The site on this target, a nuclear transport factor 2 family protein from Actinomycetes, poses a mixed chemical problem. Aromatic side chains (Y42, W60, Y64, Y136) and greasy ones (I51, I138, L141) lie close to acids (E49, E59) and to bases (R50, R68, R97, R148). A binder must cover the nonpolar surface while also answering the charges and polar groups around it.

The target sequence is: MDDLQRLVIEQACRQLMARYCLHLDHLELDEFAGLWAPDGVYKPAASPERIVGRPAILEWAHAYPKNRFGRHLSANEVVDVVDAEHATGSSYAVVFREPDPRPGILSSRVTPRSVAEYRDEFRLTEGGWRFASRVYRINFLEAGEPNRPAPSF

The binder is a 75-residue minibinder made of helices and a C-terminal tail. Its starting sequence is: MTEEQRQRLRRVAIIIAMMKGLTREEAEELVRELFEEYGDATDDFSEFRRIIFEKLKAAVREHHEKNGTIPIAFP

Backbone model:
């Protein structure tokens, strides 16, 4: 695999990581679910269970709270290209959340609600690169909300 | 509301419960009980969905309290 092919794959995968944040934040939920392969997996590391397939991921996305204002900032993105059709990745997301948004009013909540970590597997599909798997854990969370620890992925 | 709508909502509720930390078996049982109790609360799907999500949130919280477990936050 030449350096240009590797760079193109890395960038395609990095786009998926960034678009995850963008589409969820702006409630573009069909686009959000479309970031996964048709049989793709979305899973909290702390859960014994996982969500399999775009239809199920879309259903989860529709249940995501919509009466709040959030911004996920993808950071420290690392993509490791395995071959022409497979890659792995890791990243953080720093999340700001205003639980009571008001039109035209700037939120004063300038400390993060959470910091999450992701471990990703990417696969080349007929429609391009997609998440084969995205597993997350939350390592930092604003006080007052309980969260099950996940010491490993 | 249609039976298709009801079954889709049932699946969504199970997904939510699992993502909040229940096993599939626990989620299925909890949601089954919820639909038995509230399944005929209204004929309007939008109102039914609101009721089910409200009751699901309370039931998941109660589950964790009873079992001494910690729920999983949404990312």
């Amino acid at each position: 695999m030449d350096d240009l092919q590797r760079l193109v794959i890395e960038q395609a995968c990095r786009q998926l990581m960034a678009r995850y944040c963008l589409h969820l934040d702006h409630l573009e939920l069909d686009e959000f679910a479309g970031l996964w392969a048709p049989d793709g997996v979305y899973k909290p590391a702390a859960s014994p269970e996982r969500i399999v397939g775009r239809p199920a991921i879309l259903e989860w996305a529709h249940a995501y709270p919509k009466n709040r204002f959030g911004r996920h900032l993808s950071a420290n993105e690392v993509v490791d290209v395995v071959d022409a059709e497979h890659a792995t990745g890791s990243s953080y997301a720093v999340v700001f959340r205003e639980p009571d948004p008001r039109p035209g009013i700037l939120s004063s909540r300038v400390t993060p609600r959470s910091v999450a970590e992701y471990r990703d597997e990417f696969r080349l599909t007929e429609g391009g690169w997609r998440f084969a798997s995205r597993v997350y854990r939350i390592n930092f969370l604003e006080a007052g909300e309980p969260n099950r620890p996940a010491p490993s992925f | 509301m249609t039976e298709e709508q009801r079954q889709r909502l049932r699946r969504v509720a199970i997904i939510i419960a699992m993502m909040k930390g229940l096993t599939r078996e626990e989620a299925e049982e909890l949601v089954r009980e919820l639909f038995e109790e509230y399944g005929d609360a209204t004929d309007d799907f939008s109102e039914f969905r609101r009721i089910i999500f409200e009751k699901l949130k309370a039931a998941v919280r109660e589950h964790h309290e009873k079992n001494g477990t910690i729920p999983i936050a949404f990312p």

At the start, helix 1 of the binder lies against the target's I51, W60 and E59, and the tail, I70 to P75, runs along P146, N147 and R148 towards Y64 and Y136. Each candidate below mutates the parent, the best design so far. All structures and outcomes here are computed: they describe a modelled shift in binding, not one observed in a laboratory.

### Candidate 1: I15->V/R24->M/I70->M

Predicted affinity is far lower with these three mutations, and the parent stays. In the parent, the binder's I15, on helix 1, packs on the target's I51, A56 and W60. R24, at the start of helix 2, makes a backbone hydrogen bond to E49, and I70 in the tail packs on P146, N147 and R148. The candidate gives no trustworthy bound pose, so its new contacts cannot be read. One likely factor is that valine is smaller than isoleucine and covers less of the nonpolar patch, but the three changes cannot be separated.

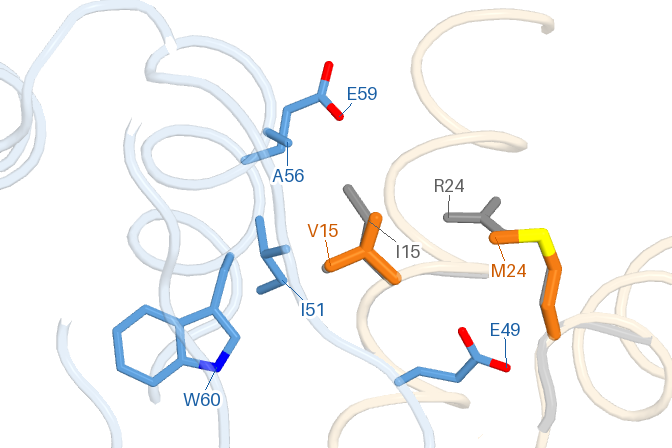
I15->V and R24->M near the target's E49, I51, A56, E59 and W60, with the old side chains gray, the new ones orange and the target's residues blue. Dashes in these pictures mark polar contacts in a single prediction; the description keeps to bonds found in a majority of the models.

### Candidate 2: R24->K/F74->L/P75->A

This combination is also predicted to bind far more weakly, so the parent is kept. Two of the mutations sit at the end of the binder's tail. There F74 packs on the target's Y64 and P65, while P75 packs on W60 and Y136; the backbones of both residues also hydrogen-bond to the target. The model finds no dependable pose for the candidate. Alanine is smaller than proline and probably offers less to the two aromatic rings, though the other mutations may share the blame.

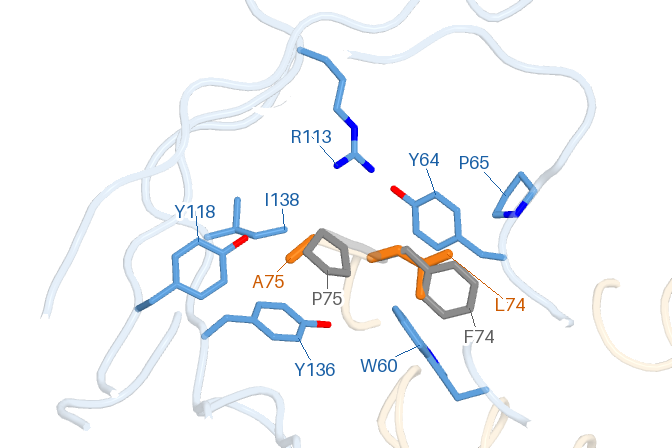
F74->L and P75->A beside the target's W60, Y64, P65, R113, Y118, Y136 and I138.

### Candidate 3: A73->G

Here a single mutation in the tail leaves predicted affinity far lower, and the parent is unchanged. The binder's A73 packs on the target's N147 and hydrogen-bonds to it through its backbone. With glycine, the prediction no longer settles on a reliable pose. Glycine lacks alanine's methyl group, so some packing is presumably lost, but so small a contact hardly seems to account for so large a drop.

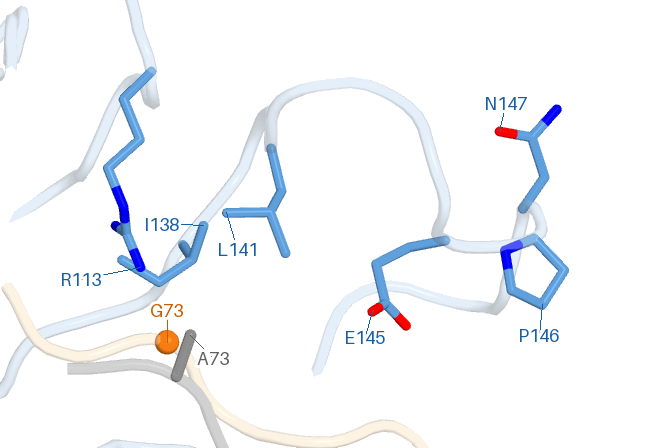
A73->G near the target's R113, I138, L141, E145, P146 and N147.

### Candidate 4: R24->L

Predicted affinity is again far lower, this time from one change on helix 2, and the parent stands. The binder's R24 touches the target's E49 through a backbone hydrogen bond, which does not depend directly on the side chain. Even so, the leucine version yields no pose worth trusting. A plausible reason is charge: leucine places a neutral, greasy group near an acid where arginine had a positive one.

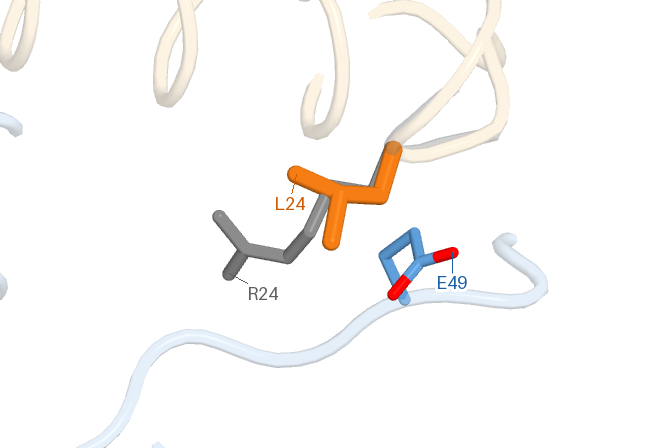
R24->L beside the target's E49, drawn on the earlier design's pose.

### Candidate 5: V12->I/M18->I/A73->P

Together these mutations make predicted affinity far lower, and the parent remains. On helix 1, the binder's V12 packs on the target's E59, and M18 packs on E49 while its backbone hydrogen-bonds to S47. A73, in the tail, holds N147. None of these contacts can be followed into the candidate, whose pose is unreliable. The parent's contacts do not show which mutation does the harm.

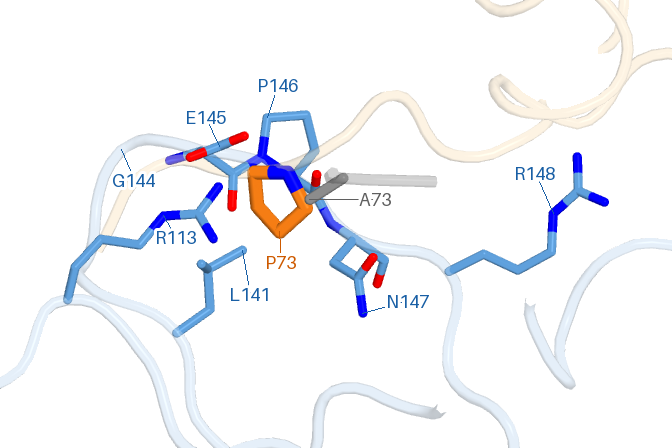
A73->P near the target's R113, L141, G144, E145, P146, N147 and R148, drawn on the earlier design's pose.

### Candidate 6: F53->Y/K57->H/I70->T

Predicted affinity is higher, and this candidate becomes the parent. The binder's F53 and K57, both on helix 3, have no steady contact with the target beforehand. Now the side chain of Y53 hydrogen-bonds to the backbone of E59 and packs on H62 and A63, and that of H57 hydrogen-bonds to the backbone of A63. T70 gives up the tail contacts of I70 and only grazes G144 and E145.

The whole pose shifts too: R8 gains packing on P55 and A56, while I15 loses A56 and W60. Tyrosine's hydroxyl probably helps by adding a polar group that phenylalanine lacks, but the three mutations are not tested apart.

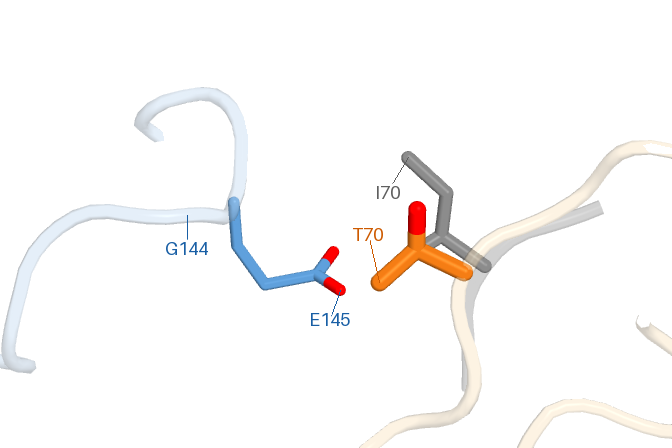
I70->T near the target's G144 and E145, with the old binder laid onto the new pose.

### Candidate 7: I16->L/P75->S

This pair brings predicted affinity far down, so the parent from Candidate 6 is retained. On helix 1, the binder's L16 packs on the target's W60 and A63 just as I16 did. The visible difference is at the tail's end. P75 packed on W60 and hydrogen-bonded to Y64 through its backbone, whereas S75 makes only slight contact with Y64, R68, R97 and R113. Serine is smaller and more polar than proline, which may suit the tryptophan less well.

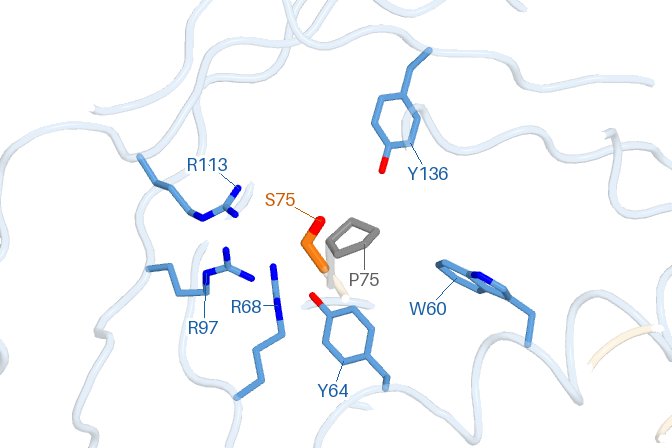
P75->S near the target's W60, Y64, R68, R97, R113 and Y136.

### Candidate 8: Y53->R

With arginine at this helix 3 position, predicted affinity is far lower, and the parent does not change. The binder's Y53 had been hydrogen-bonding to the backbone of the target's E59 and packing on H62 and A63. No credible pose emerges for R53. Arginine can form hydrogen bonds and is opposite in charge to E59, so the missing aromatic ring is the likelier problem.

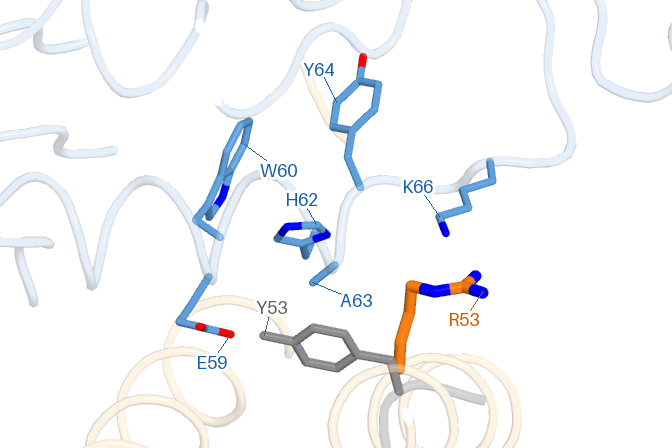
Y53->R near the target's E59, W60, H62, A63, Y64 and K66.

### Candidate 9: R49->K

A swap of one positive residue for another still leaves predicted affinity far lower; the parent stays in place. The binder's R49, on helix 3, forms a salt bridge with the target's E59, and hydrogen-bonds to and packs on H62. K49 has no steady contact with the target at all. The pose shifts, R11 takes up a salt bridge with E59, and R8 loses its packing on P55, A56 and E59. Lysine keeps the charge but has a smaller polar head with fewer hydrogen-bonding groups, which may be why it cannot stand in here.

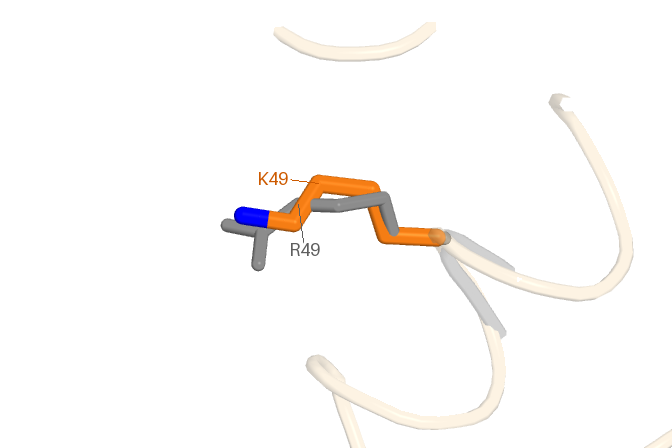
R49->K, with the old binder laid onto the new pose and no target residue close enough to be drawn.

### Candidate 10: I72->R/F74->V

For this pair of tail mutations, predicted affinity is about the same, and the parent is kept. The binder's I72 had no steady contact, and R72 merely approaches the target's R148. F74 packed on W60, A63, Y64 and P65; V74 loses that packing but has backbone hydrogen bonds to R68 and R97. Those bonds may offset the smaller side chain, though the contacts cannot settle it.

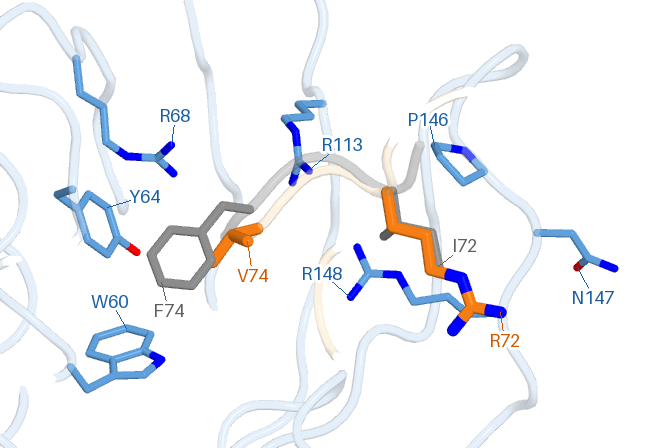
I72->R and F74->V near the target's W60, Y64, R68, R113, P146, N147 and R148.

### Candidate 11: I15->F/R24->K

Predicted affinity is far higher, and this candidate is the new parent. The binder's I15 packed on the target's E49 and I51; F15 reaches P44, E49, R50, I51 and W60. K24 keeps the salt bridge that R24 made with E49. The larger aromatic ring of F15 is the most visible gain and a reasonable explanation, but the two mutations arrive together, so neither can claim the improvement alone.

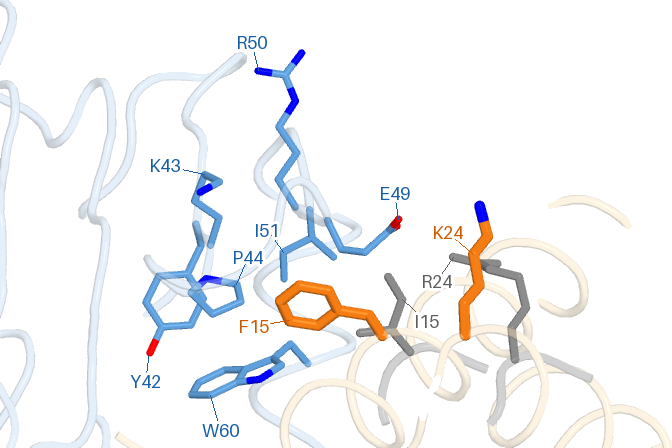
I15->F and R24->K near the target's Y42, K43, P44, E49, R50, I51 and W60.

### Candidate 12: V12->I/M19->Q/K24->R

These three mutations leave predicted affinity far lower, and the parent holds. On helix 1, the binder's I12 keeps V12's packing on the target's A56, E59 and W60 and adds I51. R24 preserves the salt bridge with E49. Q19 hydrogen-bonds to W60 and Y136, but loses M19's packing on W60. Glutamine is more polar than methionine, so it may fit poorly between aromatic rings despite its new bonds; no single mutation is isolated.

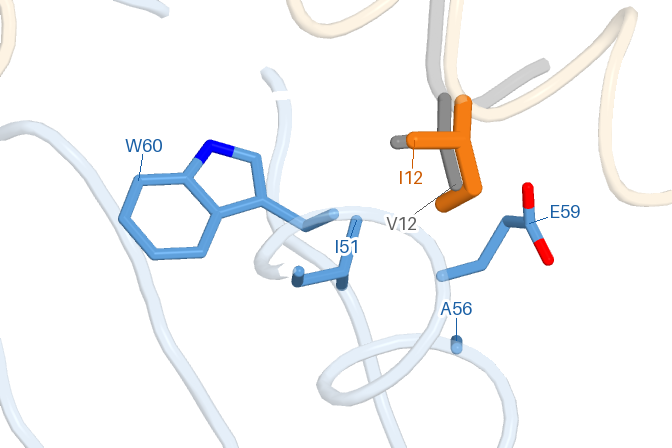
V12->I near the target's I51, A56, E59 and W60.

### Candidate 13: A73->P

Now a single tail mutation gives higher predicted affinity, and the candidate becomes the parent. In the current pose, the binder's A73 sits only loosely near the target's R113, S114, I138 and L141. P73 packs on I138 and L141, and the backbone hydrogen bond of P75 moves from Y20 to Y64. Proline's larger nonpolar side chain probably suits this greasy pair. The same mutation was part of Candidate 5, but there it came with two others and in a different starting pose.

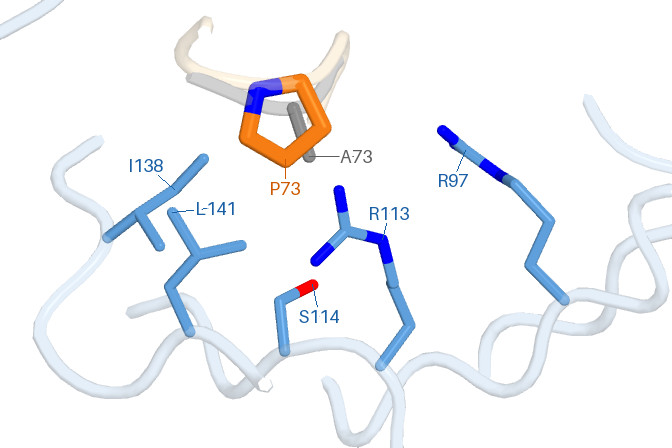
A73->P near the target's R97, R113, S114, I138 and L141.

### Candidate 14: Y53->F

Taking away one hydroxyl makes predicted affinity lower, though not drastically, and the parent stays. The side chain of the binder's Y53 hydrogen-bonds to both the backbone and the side chain of the target's E59. F53 loses those bonds, yet still packs on E59, H62 and A63. The ring alone is therefore probably not enough beside this acid, even though R8 gains a salt bridge with E59.

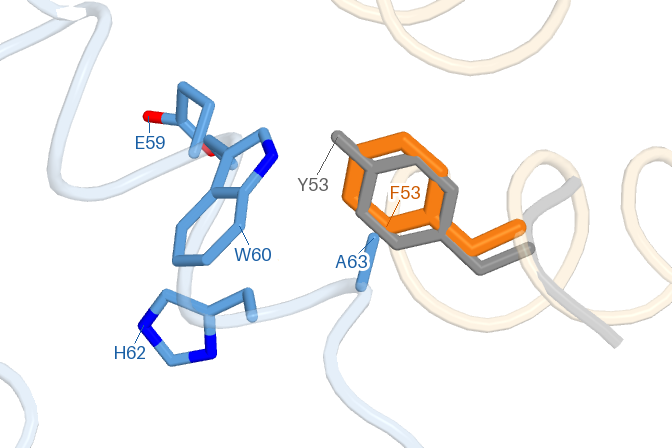
Y53->F near the target's E59, W60, H62 and A63.

### Candidate 15: G68->A/F74->A

Predicted affinity is far lower for this pair, and the parent is not replaced. The binder's G68, in the loop before the tail, has no steady contact with the target. F74 packs on W60, A63, Y64 and P65, with a backbone hydrogen bond to R97. The candidate's pose cannot be trusted. Alanine is much smaller than phenylalanine and probably leaves that surface poorly covered, but G68->A could also contribute.

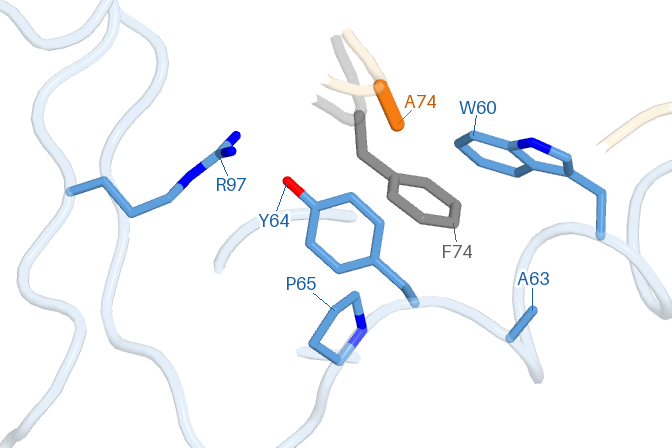
F74->A near the target's W60, A63, Y64, P65 and R97.

### Candidate 16: F15->T/P73->L

With both mutations in place, predicted affinity is lower, and the parent is unchanged. The binder's T15 holds on to the target's E49 and I51 but loses P44, R50 and W60. L73 packs on L141 and N147, giving up I138. The pose shifts, and R8 loses P55, A56 and E59. Threonine's smaller, more polar side chain is a likely weakness, but the leucine may matter as well.

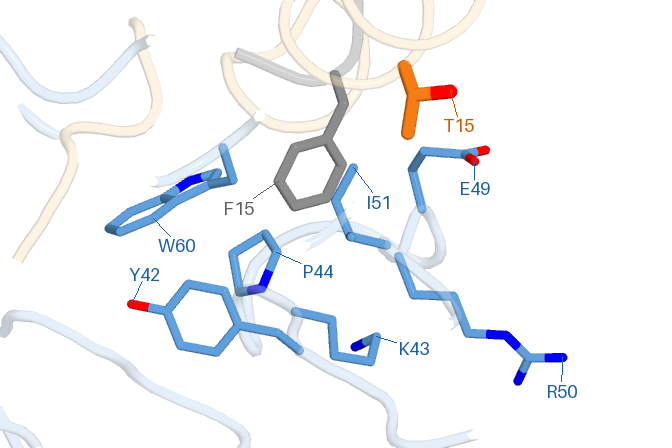
F15->T near the target's Y42, K43, P44, E49, R50, I51 and W60.

### The overall best

The best design is Candidate 13, which carries I15->F, R24->K, F53->Y, K57->H, I70->T and A73->P. Its predicted affinity is far higher than that of the starting design. Its sequence is: MTEEQRQRLRRVAIFIAMMKGLTKEEAEELVRELFEEYGDATDDFSEFRRIIYEKLHAAVREHHEKNGTTPIPFP

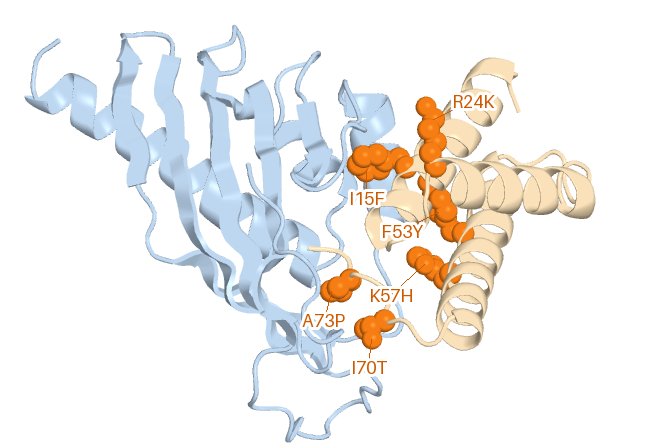
The whole final complex, with the target pale blue, the binder pale orange and the side chains that differ from the start shown as orange spheres.

### What this target wants from a binder

The predictions favor a large aromatic at binder position 15, over the target's P44, I51 and W60; smaller residues there appear only in losing combinations. At 53 they favor tyrosine, which supplies both a ring and a hydroxyl beside E59 and H62: phenylalanine and arginine each do worse alone. Arginine is favored at 49, where lysine fails despite its charge.

At 24, a positive residue suits E49, and leucine alone is harmful; lysine and arginine both form the salt bridge, with no clear ranking between them. In the tail, proline at 73 is favored in the current pose, against I138 and L141. Proline at 75 also looks worth keeping, since alanine and serine appear only in much weaker combinations. Position 74 is less certain: alanine and leucine occur in poor combinations, yet valine, paired with another mutation, costs little.

The predictions advise against shrinking the nonpolar contacts around W60, removing the positive charge facing E49, or treating lysine and arginine as interchangeable at 49. Methionine at 19 is a cautious choice to keep, because glutamine was tested only alongside other changes.